The target was a rhodanese domain-containing protein from Alphaproteobacteria.

Target sequence: MTTDRNPQIPEVGPREAWKILSEDKGSVLVDVRTAPEWTFVGWADLSDLKKDTIRLEWKSWPGMSPNPAFVGALLNEVGEMPSRFLFICRSGARSMHAAQAVADALSARGESVPCINVAEGFEGDLDTLAHRGGLNGWKAHGLAWCQS

Starting binder sequence: QIKQSLLDQKLEPAFQRYQIIIQGEDKKEYSREEIEKKLKELKELYRVVKDEEKREILRIMIEFVEEYLR

Here is the predicted structure of the unmutated complex.
Amino acid sequence: MTTDRNPQIPEVGPREAWKILSEDKGSVLVDVRTAPEWTFVGWADLSDLKKDTIRLEWKSWPGMSPNPAFVGALLNEVGEMPSRFLFICRSGARSMHAAQAVADALSARGESVPCINVAEGFEGDLDTLAHRGGLNGWKAHGLAWCQS
Amino acid sequence: QIKQSLLDQKLEPAFQRYQIIIQGEDKKEYSREEIEKKLKELKELYRVVKDEEKREILRIMIEFVEEYLR
């Protein structure tokens, strides 16, 4: 007899996320940060992989409340269901919540598309000087990124 | 209780104004003094906003502008 459990969201690090995005043409990356973060920090640049990073706020700036339309907006944005969703935020926490919300919604629809959290996030953890981007995260691994 | 929901009305214009100024989207050259004045206004918002997630976003903006001015 198995207990009723919500699906666990698997995690991969930024280098493995890059590998998945490179090798799986149907995979997509969803950045769930806010517009100021994209503007002032940057985001993952997937243009060499012939992909665009989907940018969609999990918590909407400036109110920073969860976006009740997030799942619907994401599914509308992709059109056809991808082979996998990867979710990224600043350091991994918001994206875990977003990944869980999408996984739950897809399960409720009878869909089984994997939803994966990118551990460490884009900026990663604070270092001893209270700076991000130097210890871990997408930037620290030297992966492609851009700014507007 | 301070009116934190009213402060939200100031956050989006503050972001958009710094985005335009710092990224040069309006093609104007801003003096150091003009940018320093806007930084001071941003720091004042940081002092009065209490929500930690909003404060984190404001801190990112402040740190970016401070580095830009150095």

All structures and outcomes here were computed, and no affinity was measured.

The first step made two swaps in the binder's first helix, E12A and F15I. E12 had hydrogen-bonded to target W61 and rested against P62, while F15 lay among target A35, P36, T39, F40 and W61. The pair was predicted to weaken binding compared with the parent, the best design so far. No reliable bound arrangement emerged. Alanine cannot make the side-chain hydrogen bond, and isoleucine probably covered less of the patch than an aromatic ring.

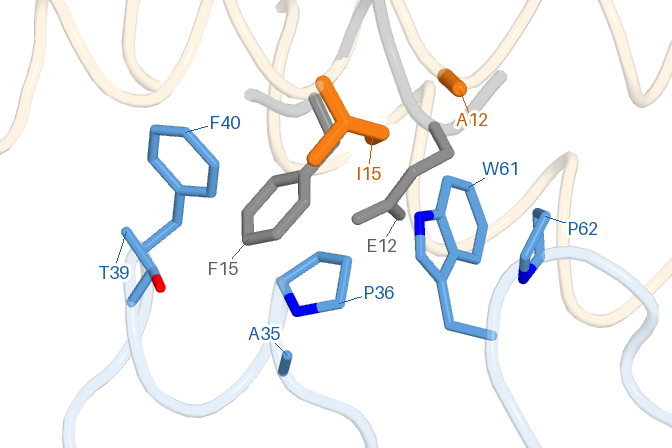
F15I and E12A overlaid on the parent's pose near target F40, W61 and P62, with old side chains gray, new ones orange and target residues blue. Here and below, any dashes link polar atoms that lie close in one sampled model; the text counts only contacts that most of the models share.

Next came D8E, E12L, E56L and F64M. Binder D8 had grazed target P62 and G63, E12 had engaged W61 and P62, E56 had formed salt bridges with R90 and R132, and F64 had leaned on F40. Predicted binding weakened, and the variant could not be placed with confidence. Trading two polar contacts for leucines was a plausible cause.

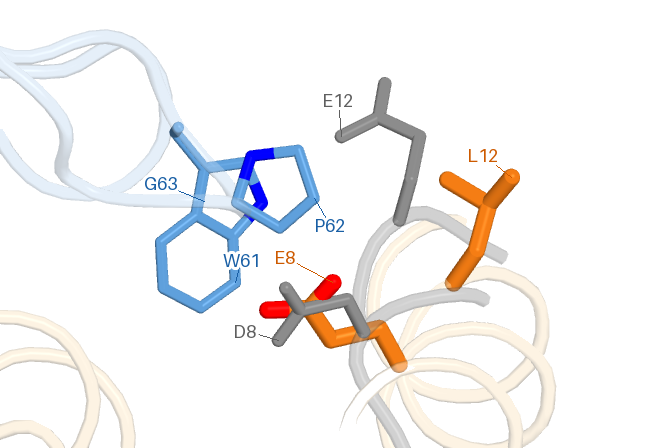
E12L and D8E overlaid on the parent's pose beside target W61, P62 and G63.

F15M, E53I, E56I and I57S altered the binder's central phenylalanine, the glutamates paired with target K59 and R90, and an isoleucine nestled against target P36, E37 and W61. This set was predicted to weaken binding and left no dependable pose. Salt bridges and nonpolar bulk went together, so either loss could have been responsible.

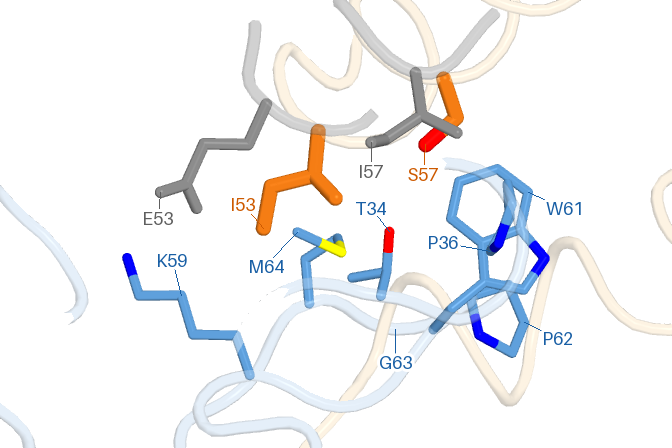
I57S and E53I overlaid on the parent's pose near target P36, K59 and W61.

E12I, F15L and K54I revisited the binder's contacts around target W61 and replaced a lysine lying along target G63 and M64. Weaker binding was predicted, with no settled placement. All three new residues were aliphatic, suggesting that hydrophobicity alone did not satisfy this surface.

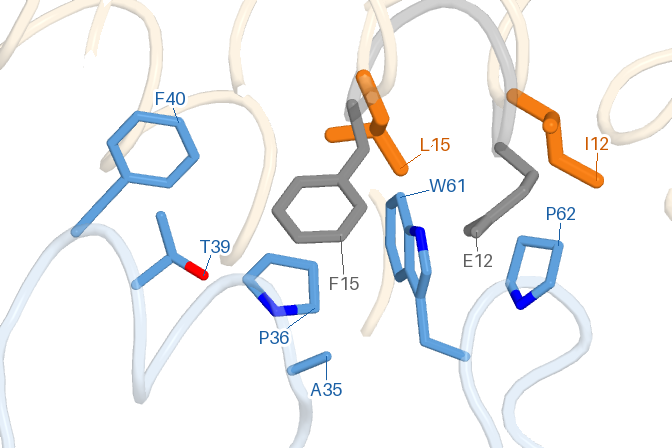
F15L and E12I overlaid on the parent's pose near target P36, F40 and W61.

The following step combined Y18A, Q23D and K38F. Binder Y18 had brushed target F40, Q23 had hydrogen-bonded to S148, and K38 had no lasting contact. Predicted binding was about unchanged, and the parent was retained. The binder nevertheless sat differently, with D23 against target M64 and neither A18 nor F38 steadily engaged. Losing the S148 bonds may have allowed the shift.

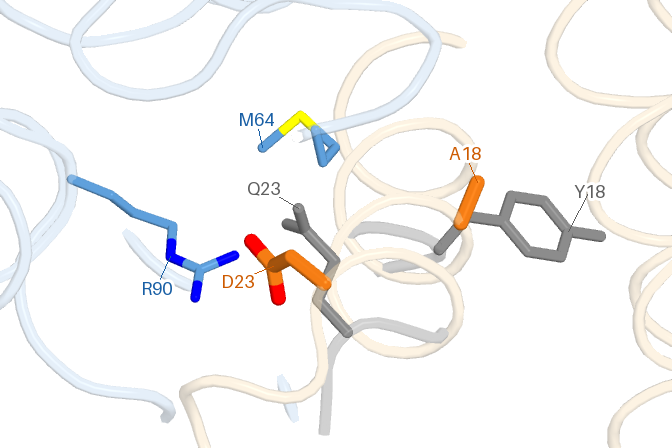
Q23D and Y18A with target M64 and R90, the old binder overlaid on the new pose.

E12P and K54R replaced the binder's hydrogen-bonding partner for target W61 and its lysine beside G63 and M64. They were predicted to weaken binding, and no trustworthy complex resulted. Proline was the likelier culprit, since it lacks a backbone NH and would have sat next to binder P13 within a helix.

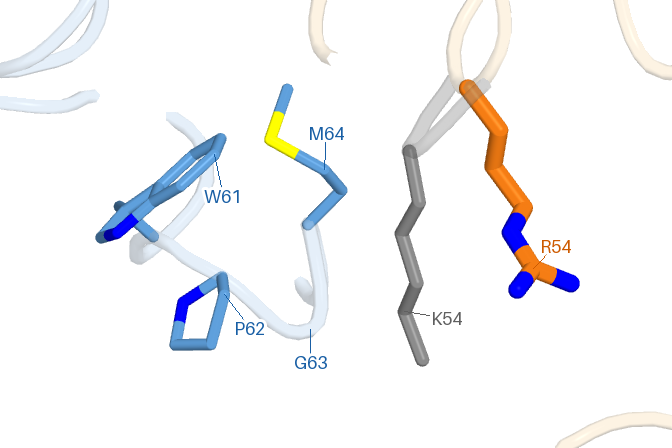
K54R beside target W61, P62, G63 and M64.

Q19V, E53W, E56Q and M61I were then tried together. Binder Q19 had skimmed target T39, E53 and E56 had paired with K59 and R90, and M61 had touched F40. The prediction was for weaker binding, without a credible pose. Neutralizing both glutamates probably left those positive target residues without partners.

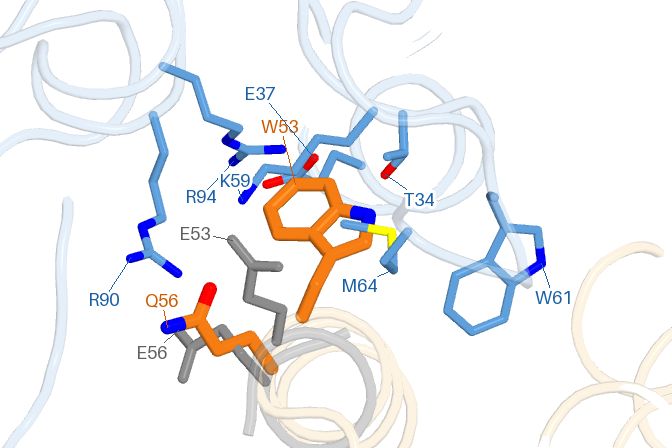
E53W and E56Q overlaid on the parent's pose near target K59, M64 and R90.

The next swaps were E12Q, at the binder's contact with target W61 and P62, and E67R, at a position with no regular contact. Together they were predicted to strengthen binding, and the variant became the parent. Q12 preserved both interactions, and binder D8 settled against P62, while R67 made no steady contact. An amide could evidently supply the hydrogen bond without a charge, although the gain could not be assigned to either swap.

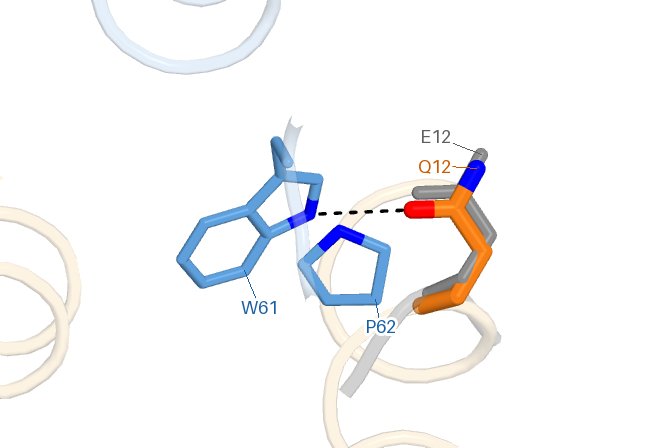
E12Q beside target W61 and P62.

K3S, P13L and F64A followed. Of the three binder residues, only F64 had consistently touched the target, at F40. Predicted binding strengthened, and all three swaps were carried forward. A64 still met F40, so that contact did not require a ring. S3 and L13 stayed off the interface, but removing proline may have steadied the helix bearing binder L11 and F15.

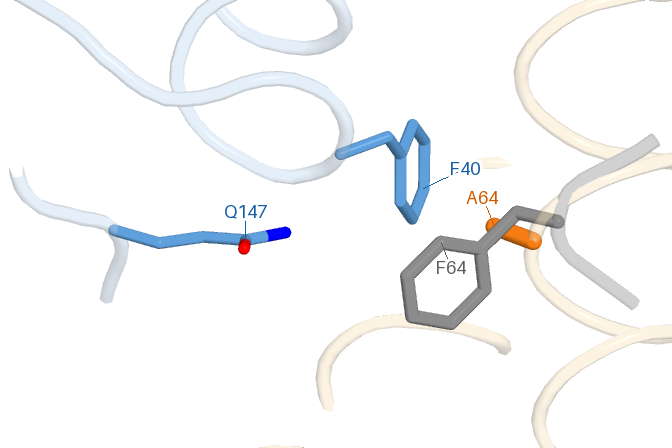
F64A near target F40 and Q147.

Q19I and E56D changed the binder's glancing contact with target T39 and its salt bridge to R90. They made little difference to predicted binding and were not adopted. I19 only brushed T39 and F40, while D56 maintained the bridge, suggesting that the shorter acid was sufficient.

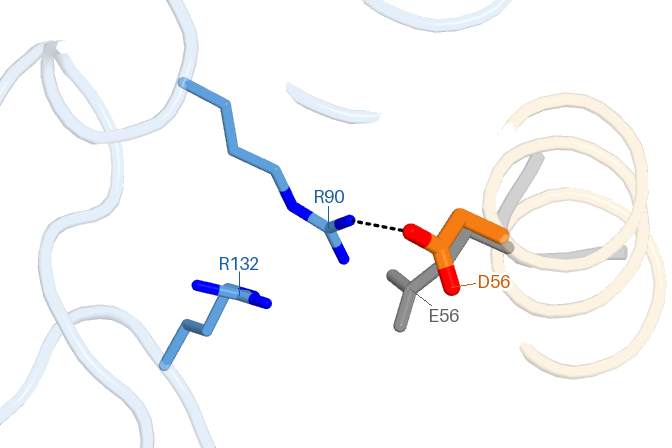
E56D with target R90 and R132.

Q4E was paired with Y18A; binder Q4 had no stable contact, and Y18 had only grazed target F40. This variant was predicted to strengthen binding and replaced the parent. A18 now packed against F40, whereas E4 remained unengaged. The small methyl group may have let the helix sit more snugly on the target's ring, though Y18A was not tested alone.

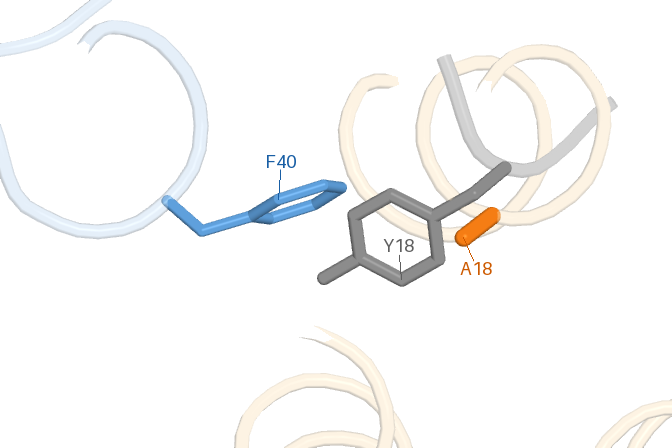
Y18A beside target F40.

L11E and E53L exchanged a binder leucine resting on target W61 and P62 for an acid, and the acid paired with target K59 for a leucine. The step was predicted to weaken binding greatly, and no convincing pose survived. The likely reason was a double mismatch, with a charge facing nonpolar rings and a hydrocarbon facing lysine's charge.

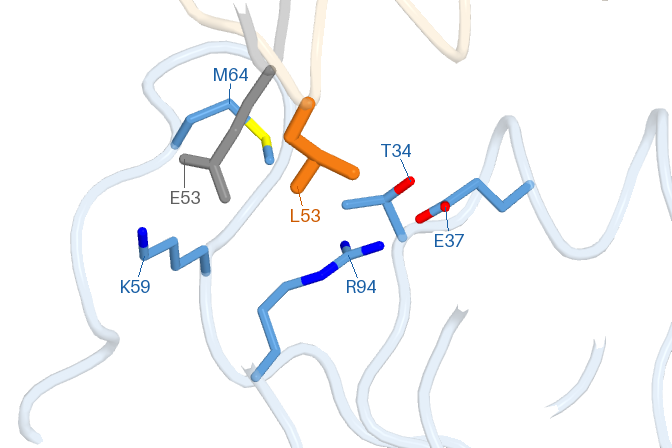
E53L overlaid on the parent's pose near target E37, K59 and M64.

L11T and Q12R both concerned target W61 and P62, against which binder L11 had packed and where Q12 had hydrogen-bonded to the tryptophan. Far weaker binding was predicted, and the placement became uncertain. Threonine offers less nonpolar surface than leucine and is less suited to helices, though the bulky arginine may also have interfered.

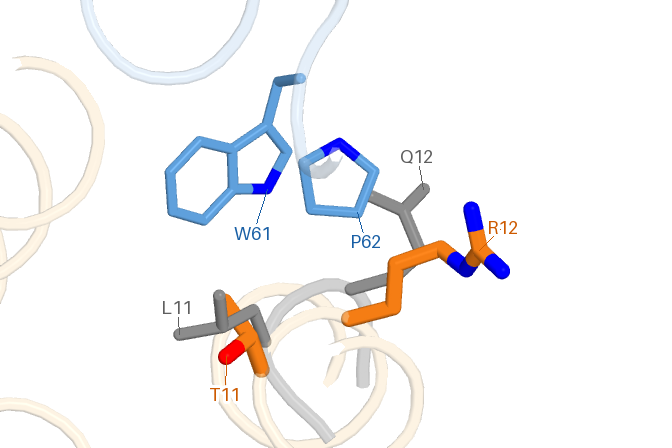
Q12R and L11T overlaid on the parent's pose beside target W61 and P62.

Q1S and Q19K changed the binder's free N-terminal residue and a glutamine that by then rested on target T39. The pair was predicted to strengthen binding and was kept. K19 lay against T39 as before, and S1 made no lasting contact, so the contacts did not explain the gain.

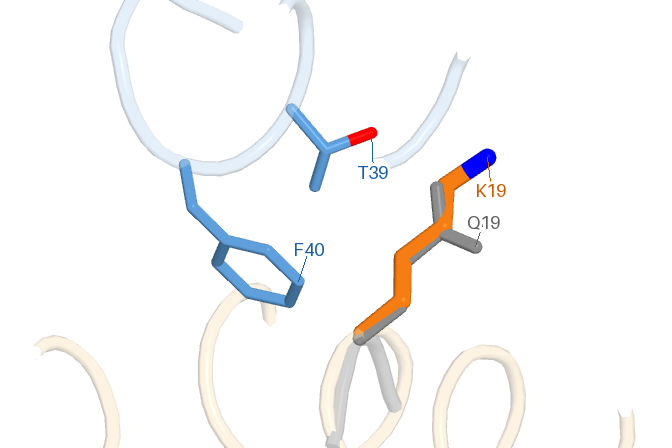
Q19K near target T39 and F40.

The next step brought together K38F, E56D, R59G and M61I. Binder K38 and R59 had no steady partners, E56 had bridged to target R90, and M61 had touched F40 and W61. Stronger binding was predicted, making this the new parent. D56 held the bridge, I61 additionally reached target P36, and binder I60 gained contact with E37, although Q23 lost a hydrogen bond to S148. F38 and G59 remained off the interface. Closer packing may have helped; M61I had also appeared in an earlier setback, but there both salt-bridging acids had been removed.

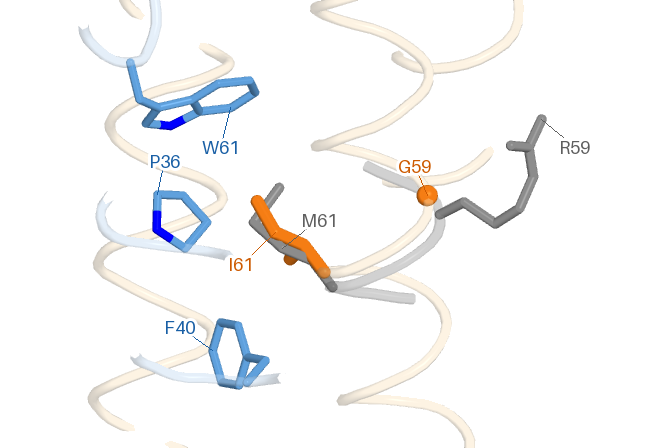
M61I and R59G with target P36, F40 and W61.

Q23N and I57V each shortened a binder side chain. Q23 had bonded to the backbone of target S148, and I57 had touched P36, E37, W61 and M64. Predicted binding held roughly level, so the parent stayed. N23 merely skimmed T39 and S148, while V57 retained P36 and W61, which suggested that these were the more important contacts.

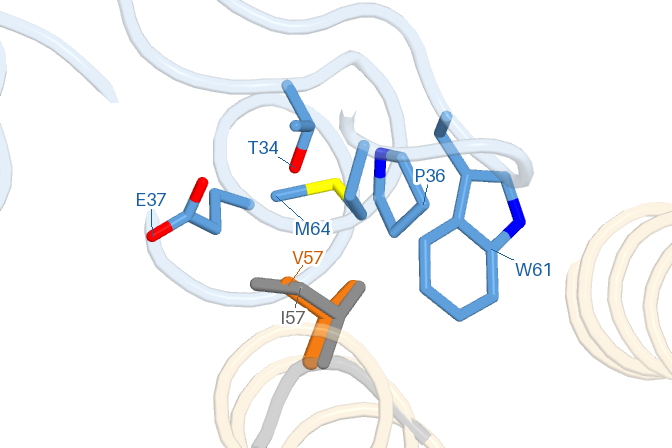
I57V near target P36, E37, W61 and M64.

K19P and I22P replaced binder residues lying against target T39 and F40, respectively. They were predicted to weaken binding severely. Neither proline kept a steady contact, probably because two prolines so close together distorted the first helix.

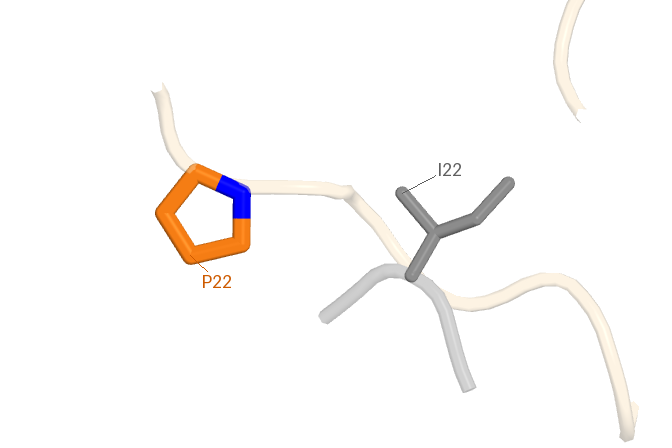
I22P, with the old binder overlaid on the new pose and no target residue close enough to draw.

Q9K, K50R and Y68K involved binder positions without persistent target contacts. Predicted binding scarcely moved, and the swaps were set aside. The new residues were equally unengaged, which probably accounted for the lack of effect.

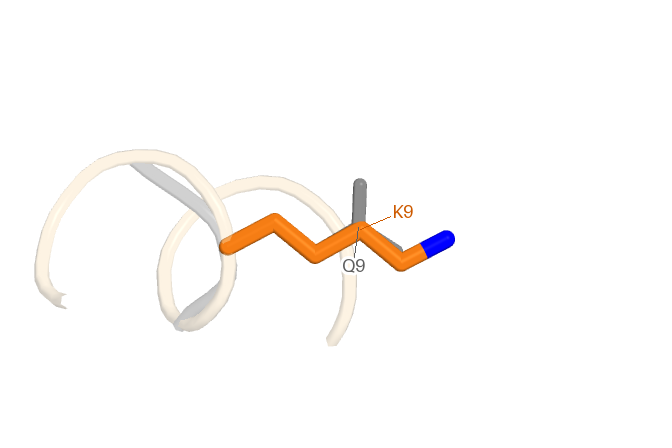
Q9K, with no target residue close enough to draw.

Another step combined D8N, Q12K, K19Q and Q23L. In the parent, binder D8 and Q12 had rested on target P62, K19 on T39, and Q23 had bonded to the S148 backbone. Binding was predicted to remain about the same, and the parent was retained. N8 and K12 still met P62, while Q19 brushed T39 and F40, and L23 brushed T39 and S148. Tolerance of lysine at position 12 hinted that L11T, more than the added charge of Q12R, had caused the earlier large loss.

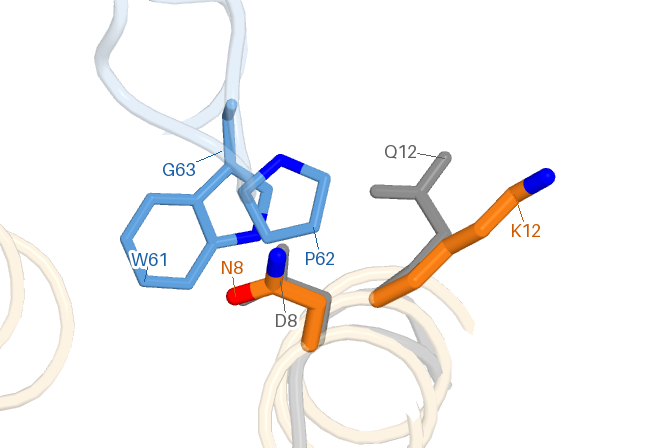
Q12K and D8N beside target W61, P62 and G63.

The best design overall was the one produced by K38F, E56D, R59G and M61I, which also carried Q1S, K3S, Q4E, E12Q, P13L, Y18A, Q19K, F64A and E67R. It was predicted to bind far more strongly than the start, with a confidently modelled interface. In it, binder R67 hydrogen-bonded to the backbone of target F40, and the L11 backbone to target W61.

Its sequence was: SISESLLDQKLQLAFQRAKIIIQGEDKKEYSREEIEKFLKELKELYRVVKDEEKRDILGIIIEAVERYLR

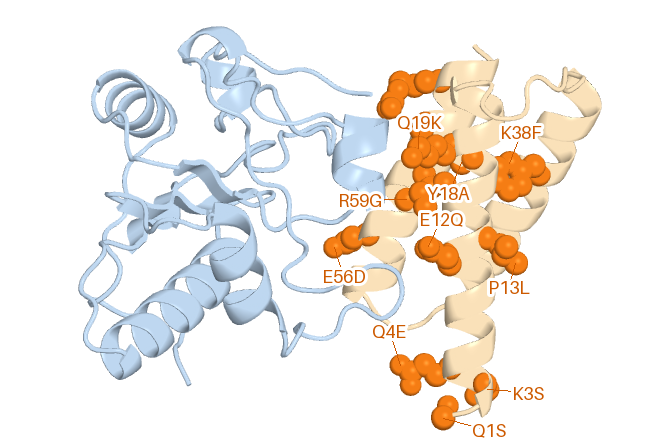
The whole final complex, with the target pale blue, the binder pale orange and side chains differing from the start as orange spheres.

Overall, the predictions favored two intact binder helices covering the target's nonpolar patch at P36, F40, W61 and P62. Leucine at binder position 11, phenylalanine at 15 and branched hydrophobic residues at 57, 60 and 61 carried this interface, while I22 and small alanines at 18 and 64 lay against target F40. Acids at binder positions 53 and 56 were favored opposite target K59 and R90, with either glutamate or aspartate serving at 56. Position 12 accommodated long polar side chains, and the hydrogen bond from position 23 appeared dispensable. Because swaps always came in groups, these preferences remained inferences, but the predictions argued against polar residues at 11, loss of the ring at 15, removal of the two acids, and prolines within the first helix.